The target is the Trm112p-like protein from Entamoeba: MKLFTHNLLICTKRQCGINSFPLKITAEKVEKVTTPLDADFLISLVESERLNWNGLVTSAANIGLAVPPTLPEDWKTNQQFLQALWDVVMDCQVIEGELICPVCGRHYPIHNGIPNMLLSEQEF

The starting binder is a 115-residue nanobody: QLQLVESGGGLVQAGGSMRLSCAASRNIIDLLMGWHRQAPGKQRELVAKIYLEATNYADSVKGRFTISRDNTKNTVYLQMNSLKVEDTAVYYCAARDLFLRKIYWGQGTQVTVSS

Predicted starting complex, target first:
């Protein structure tokens, strides 16, 4: 599971809603999977606010990584910053562990880097 | 608002294959997407659902149907293989917004499986 993916997740129980964000990460296995930086994509994520920054700061801390609480000035032209952000958001992956809803306490397993958010529930 | 438009339905012989598409009017990456069906005289039933990389299927379609999505095209697919006469129904695309607690429905596409 990439931290980008985690940033999109909330609890699937109908009662929890937005207050379940961010889900707590308990990481048992984390791997770095190096990929080429796509700066235009990363800039578009941050500018469109599809990447919740406070959620990212929290989720990175859950797995022992640090993200600045606010975006640095001139961040779009800072290639070292963009590379560091890419390494955290895209290249750091939780392979084994779980996600825990802070509202209801539901556990969602992570196996082979995939969080199972659609457990045995047959309802939509 | 979210608009969902299904396509790819029609007539197919039993044992055949068909692929349904659902085009969304906006990005679907954060939505729980699903396919439902309604056969004549029956209630609408969930066929398959997808949320990010996680999928789930009705028992009657496991191993025959595959749900997938292309976030760059805002599109969800249902690949239907080894079709049976019992699969004859109107198939509906659905989206659940977990933050807004809102469900959106397409207009449906007819799938008819002939023997």
């Amino acid at each position: 599971m990439k931290l980008f993916t985690h940033n999109l997740l909330i609890c699937t129980k109908r009662q929890c809603g937005i207050n379940s964000f961010p889900l707590k990460i308990t990481a048992e296995k984390v791997e770095k999977v190096t990929t080429p930086l796509d700066a235009d994509f990363l800039i578009s994520l941050v500018e469109s606010e599809r990447l919740n920054w406070n959620g990212l700061v929290t989720s990175a801390a859950n797995i022992g990584l640090a993200v600045p609480p606010t975006l640095p000035e001139d961040w779009k032209t800072n290639q070292q910053f963009l590379q560091a952000l890419w390494d955290v958001v895209m290249d750091c992956q939780v392979i084994e562990g779980e996600l825990i809803c802070p509202v209801c306490g539901r556990h969602y397993p992570i196996h082979n880097g995939i969080p199972n958010m659609l457990l045995s529930e047959q309802e939509f | 608002q979210l608009q969902l438009v299904e396509s790819g339905g029609g007539l197919v012989q039993a044992g055949g294959s068909m692929r349904l598409s659902c085009a969304a009017s906006r990005n679907i990456i954060d939505l729980l997407m699903g396919w439902h069906r309604q056969a004549p005289g029956k209630q609408r039933e969930l066929v398959a659902k997808i949320y990010l990389e996680a999928t789930n299927y009705a028992d009657s379609v496991k191993g025959r149907f595959t749900i997938s999505r292309d976030n760059t095209k805002n599109t969800v697919y249902l690949q239907m293989n080894s079709l049976k006469v019992e699969d004859t129904a109107v198939y509906y695309c659905a989206a659940r917004d977990l933050f807004l607690r809102k469900i959106y429905w397409g207009q449906g596409t007819q799938v008819t499986v002939s023997s």

Numbering is sequential along each chain and follows no antibody scheme. The site joins two stretches of the target, both mostly loop. Near the N-terminus lie Leu8, Leu9, Ile10 and Thr12; at the other end, Ile114, Met117, Leu118 and Leu119 lead to Glu121, Glu123 and the terminal Phe124. All structures and binding effects here come from computed models of the complex, with nothing measured.

The starting nanobody, which has no reliable placement on the target, is our first baseline, the best design so far. Swaps always refer to the binder.

The first design pairs G34W in CDR1 with A54V in CDR2 and is predicted to bind more weakly. Both swaps enlarge small residues, but the placement stays uncertain, so contacts cannot explain the loss.

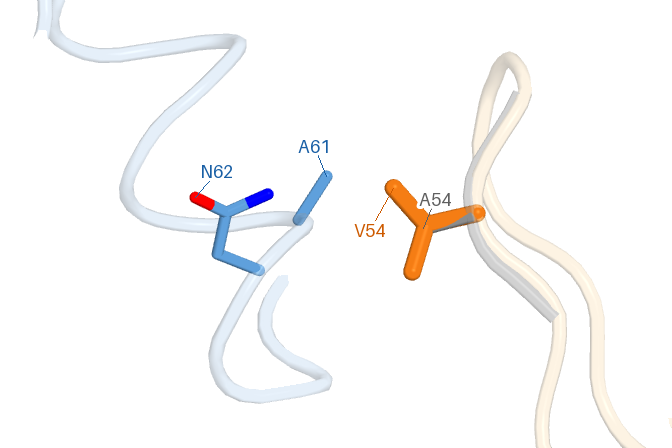
A54V near target Ala61 and Asn62, with the old binder laid onto the new pose (old side chain gray, new orange, target blue). In every panel, a dashed line is a polar contact in that particular model; the text goes by what most predictions agree on, which may be fewer bonds.

With R96T in CDR3, computed binding goes down. A long, positive side chain becomes short and neutral, and there is still no dependable interface to inspect.

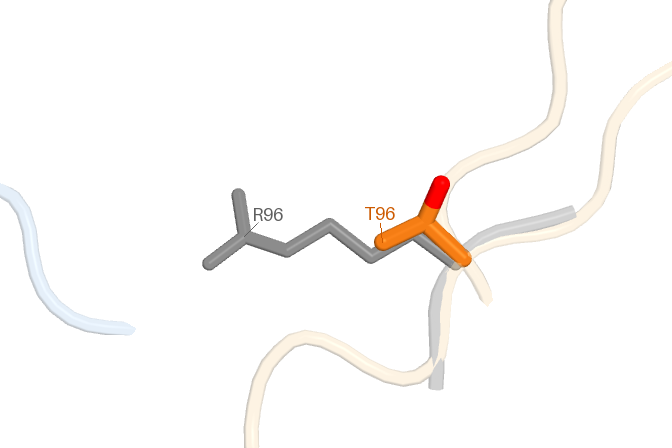
R96T, with the old binder laid onto the new pose and no target residue close enough to draw.

R96W and R101W, both in CDR3, together score below the baseline. Tryptophans offer broad surfaces for burial, yet the nanobody finds no settled position.

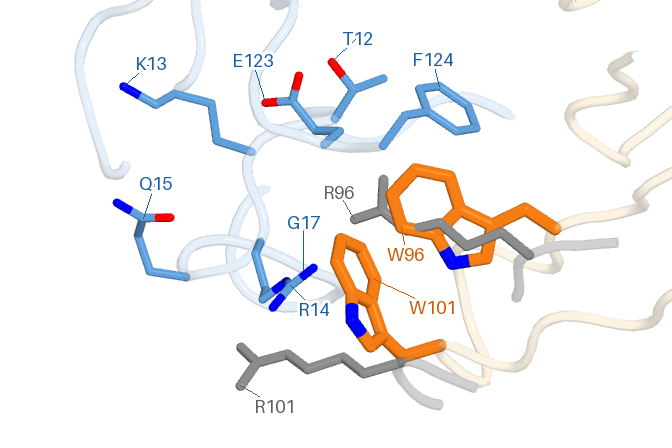
R96W and R101W with target Thr12, Arg14, Glu123 and Phe124.

Combining L32W in CDR1 with L52F in CDR2 is predicted to be harmful. Trading these leucines for aromatic rings leaves the binding mode unresolved.

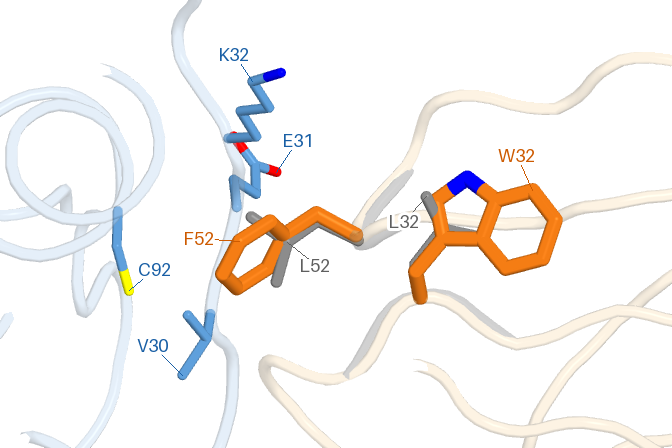
L32W and L52F near target Val30, Glu31 and Lys32, with the old binder laid onto the new pose.

G34Y alone lowers computed binding. Position 34 may have little room for a ring, although without a trustworthy complex that remains a guess.

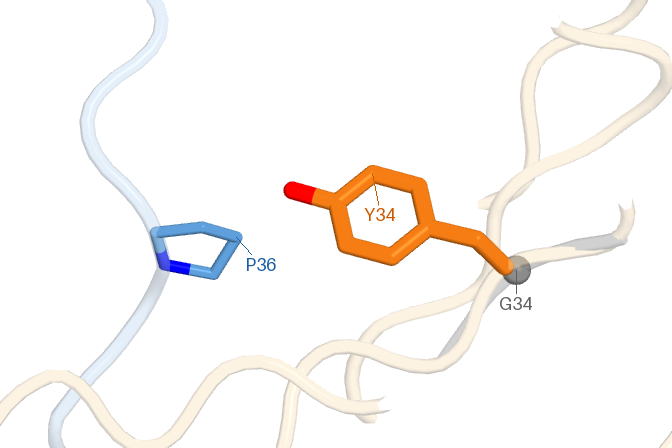
G34Y near target Pro36, with the old binder laid onto the new pose.

The design with L32H in CDR1 and L98H in CDR3 is predicted to bind more tightly. The nanobody now takes a defined position, with its His32 against target Leu119 and its His98 against target Ile10 and Thr12. Histidine's compact ring can both pack and hydrogen bond, which may suit loops mixing hydrophobic and polar groups. The swaps share the credit, and both enter the baseline.

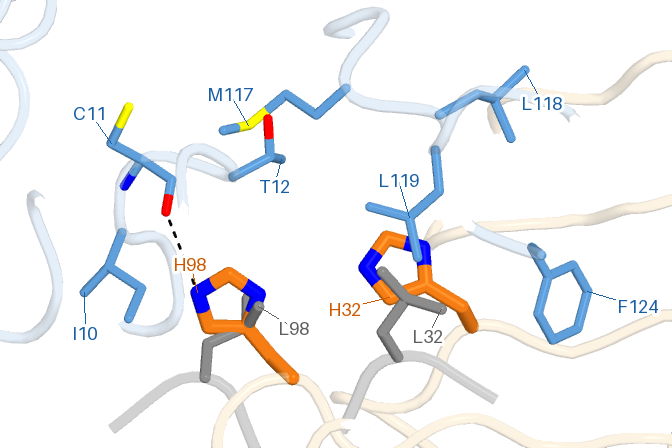
L32H and L98H with target Ile10, Thr12 and Leu119.

H32Y scores below this new baseline. Histidine rests on target Leu119, whereas tyrosine leaves the whole placement in doubt. Histidine's smaller ring or its nitrogens may matter.

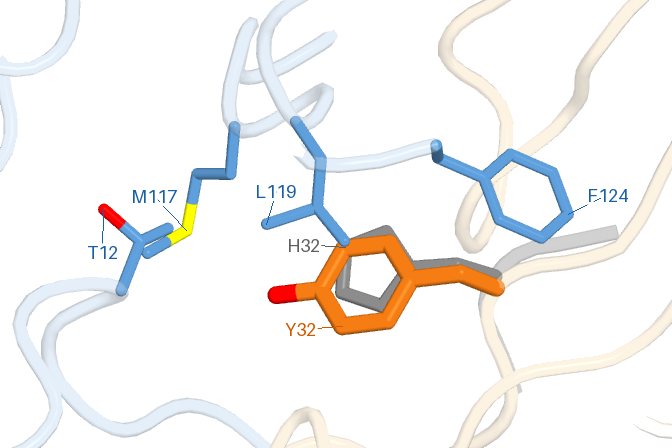
H32Y beside target Thr12, Met117, Leu119 and Phe124.

L52Y with H98W is predicted to be very damaging. In the baseline, Leu52 meets target Thr5 and Leu9, and His98 meets target Ile10 and Thr12. The larger side chains yield no reliable complex, perhaps because one or both crowd this patch.

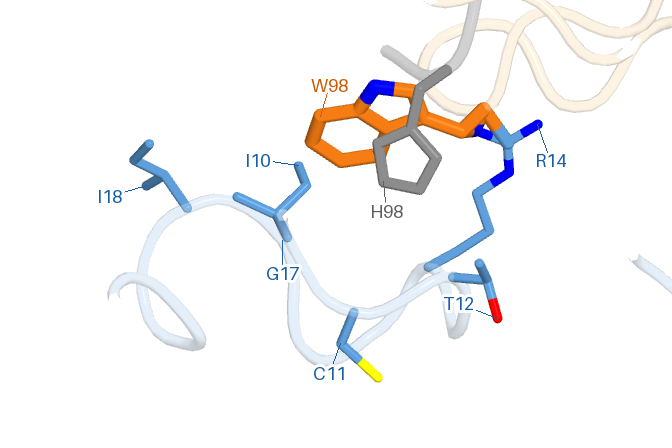
H98W near target Ile10, Thr12 and Ile18.

K49I in CDR2 with A95V in CDR3 is predicted to be tolerated, scoring about level. Binder Lys49 hydrogen bonds to the backbone of target Leu119 and touches Phe124; isoleucine loses that bond but lies against target Leu118, Leu119 and Phe124. Position 95 hardly engages either way. Binder His32 gains hydrogen bonds to the target backbone at Met117 and Leu119, while binder Ile29 leaves target Leu8. These changes plausibly cancel, and neither swap is kept.

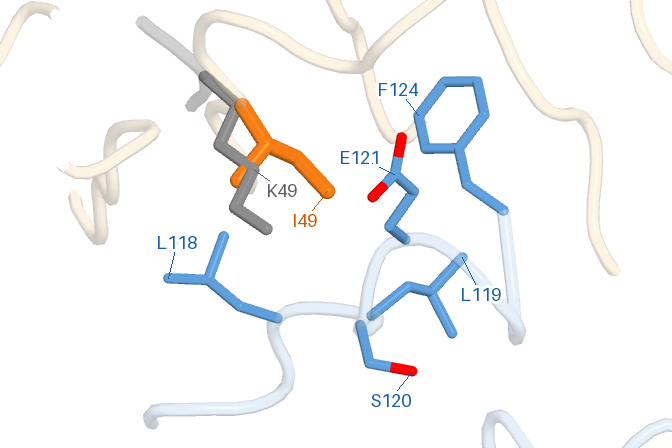
K49I beside target Leu118, Leu119 and Phe124.

H32L in CDR1 with F99I in CDR3 scores far below the baseline. Binder His32 and Phe99 contact target Leu119 and Ile10, respectively, and replacing both rings with branched chains unsettles the complex. Either swap could be responsible.

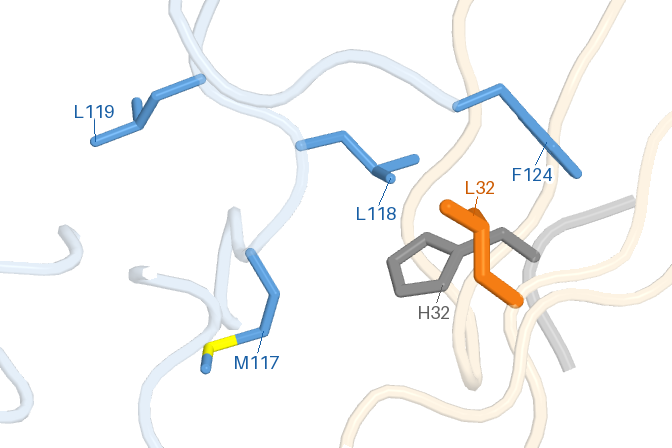
H32L near target Met117, Leu118, Leu119 and Phe124.

With M33W in CDR1 and R96V in CDR3, computed binding goes up. Binder Arg96 contacts target Glu123 and Phe124, hydrogen bonding to the Glu123 backbone. Valine instead nestles against target Leu119 and Phe124, a hydrophobic pair that should suit it. Residue 33 only grazes Phe124 before and after. In the framework, His36 reaches target Phe124, and Leu46 gains packing and a backbone hydrogen bond with target Glu121. Binder Ile29 and Leu52 lose touch with target Leu8 and Leu9, respectively. Val96 shows the clearer change, but Trp33 could act indirectly, and both are carried forward.

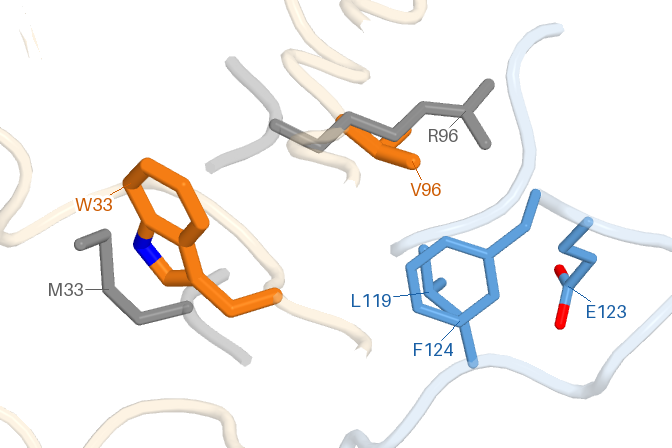
M33W and R96V near target Leu119, Glu123 and Phe124.

H32R in CDR1 with A94V in CDR3 is predicted to be very harmful. Binder His32 and Ala94 sit against target Leu119 and Phe124, respectively. With both enlarged, the placement becomes unreliable, possibly through crowding or a charge beside hydrophobic residues.

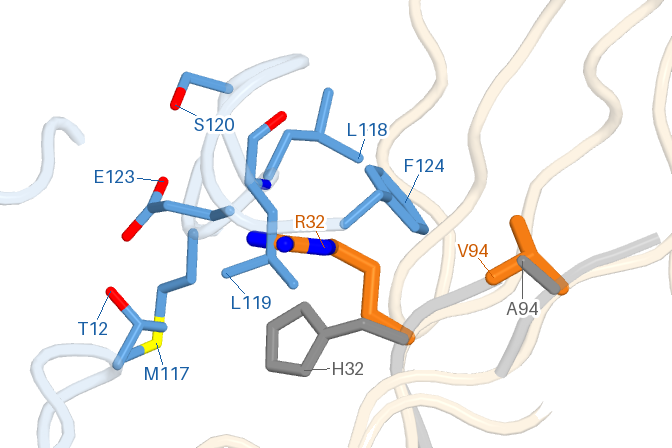
H32R and A94V laid onto the earlier pose, near target Met117, Leu119 and Phe124.

F99R is predicted to be advantageous. Phenylalanine lies against target Ile10 and Ile18; arginine keeps the Ile10 contact and hydrogen bonds to the backbone of target Leu8. Its long stem apparently preserves packing while its tip finds a polar partner. Binder His32 also gains a hydrogen bond to the target's Met117 backbone. Arg99 joins the baseline.

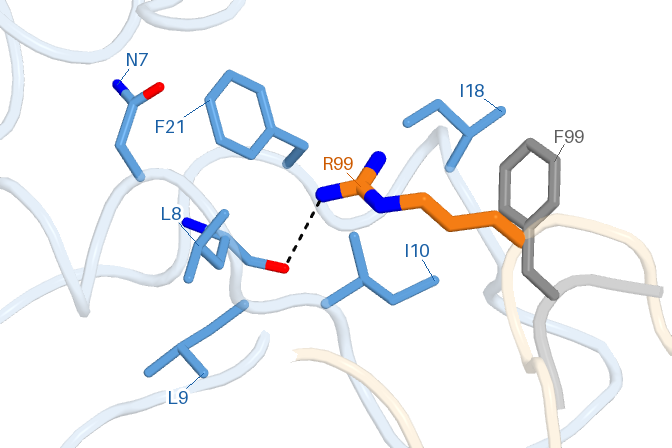
F99R with target Leu8, Ile10 and Ile18.

With G34F and A54I, computed binding falls steeply. Binder Gly34 only brushes target Phe124, whereas phenylalanine contacts both it and Leu119. Residue 54 extends its reach from target Leu118 to Ile114 and Asn116, and binder His32 adds Leu118 packing and a bond to the Leu119 backbone. However, binder Leu46 loses its hydrogen bond to target Glu121 and its Phe124 contact, and binder Tyr51 shifts from target Leu9 to Leu118. The added bulk may displace the binder from a better fit despite the new contacts.

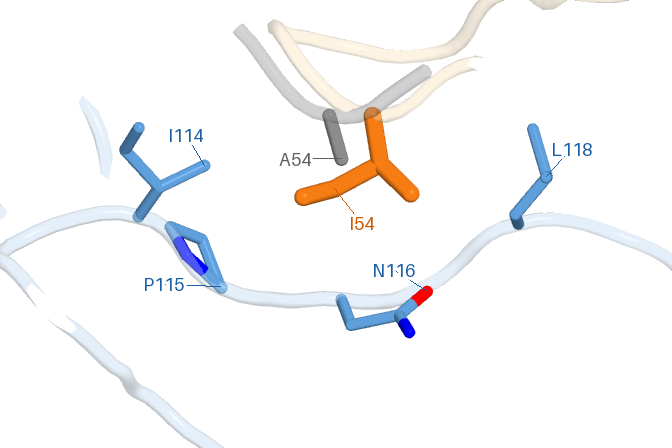
A54I beside target Ile114, Asn116 and Leu118.

The design with Y51V in CDR2 and I103T in CDR3 is predicted to bind far more weakly. Binder Tyr51 bridges the two target stretches at Leu9 and Met117, while binder Ile103 touches target Phe124. The smaller replacements give no settled complex, perhaps because they cannot reach these partners.

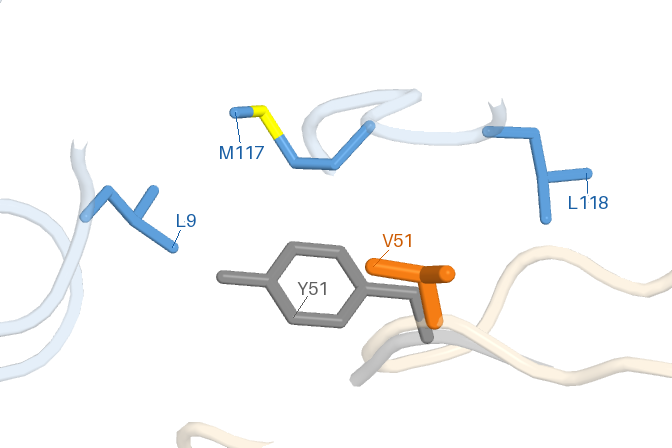
Y51V near target Leu9, Met117 and Leu118.

A54W with R99E scores far below the baseline. Binder Ala54 fits against target Leu118, where tryptophan may be too large, and glutamate cannot donate the hydrogen bond that Arg99 gives target Leu8. Either could explain why the placement becomes uncertain.

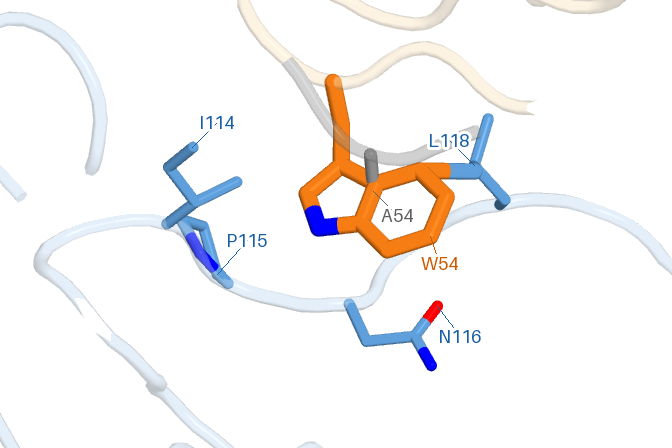
A54W beside target Ile114, Asn116 and Leu118.

K49F with R101T is predicted to be severely damaging. Binder Lys49 touches target Leu118 and bonds to the Leu119 backbone, while binder Arg101 merely skims target Arg14, Gln15 and Gly17. No dependable complex remains after the swaps. Since the earlier K49I design tolerates losing that bond, ring bulk or the Arg101 swap may matter more.

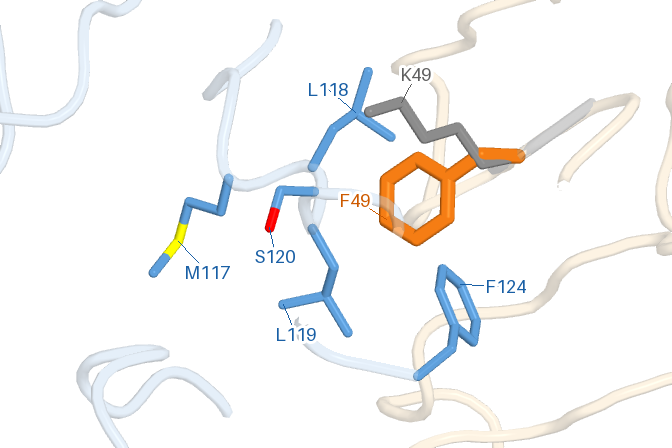
K49F laid onto the earlier pose, near target Leu118, Leu119 and Phe124.

H32M sends computed binding sharply down. Methionine contacts target Leu118, Glu123 and Phe124, but lacks histidine's Met117 hydrogen bond and Leu119 packing. Binder Leu46 loses its hold on target Glu121, and CDR2 contacts rearrange. Histidine may therefore help position the wider interface.

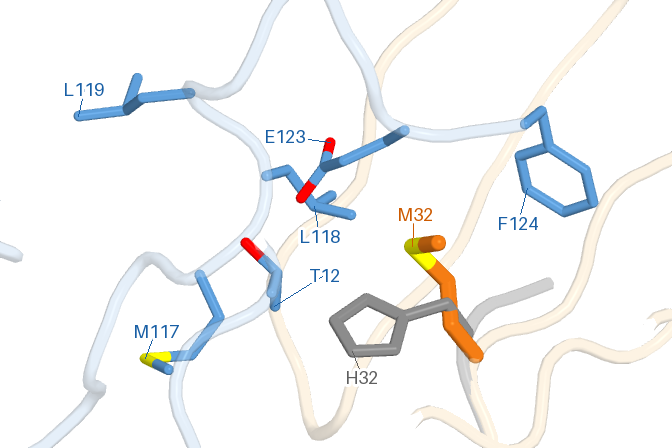
H32M among target Met117, Leu118, Leu119, Glu123 and Phe124.

The best design carries L32H, M33W, R96V, L98H and F99R. It scores far above the start, with a moderately confident predicted interface. Its sequence is: QLQLVESGGGLVQAGGSMRLSCAASRNIIDLHWGWHRQAPGKQRELVAKIYLEATNYADSVKGRFTISRDNTKNTVYLQMNSLKVEDTAVYYCAAVDHRLRKIYWGQGTQVTVSS

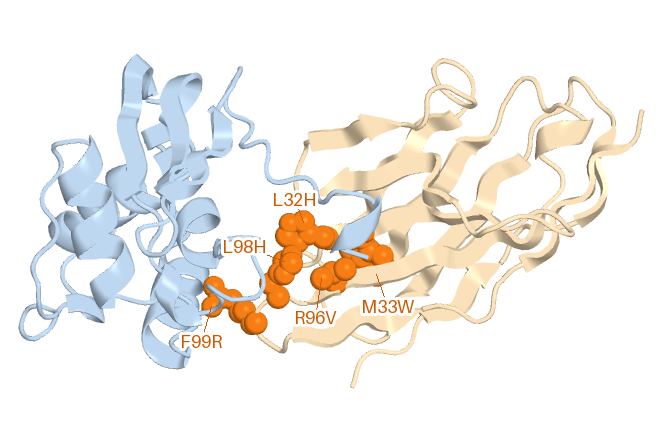
The final complex, with the target pale blue, the binder pale orange and the changed side chains as orange spheres.

The predictions favor a binder that holds both target stretches. Target Phe124 is surrounded by binder His36, Leu46, Ala94, Val96, Ile103 and Trp105, a largely hydrophobic set that includes framework residues. Binder His32 and Lys49 hydrogen bond to the target backbone at Met117 and Leu119, though the lysine appears replaceable by isoleucine. Binder Tyr51 spans the stretches with its ring, while a compact His98 and a long hydrogen-bond donor, Arg99, cover target Ile10.

Single swaps support His32 and Arg99 most directly; most other preferences rest on paired swaps or contacts alone. The models disfavor replacing His32, putting aromatic bulk at position 34 and, less certainly, enlarging positions 52, 54 and 98. They reward hydrophobic packing combined with backbone hydrogen bonds more than sheer side-chain size.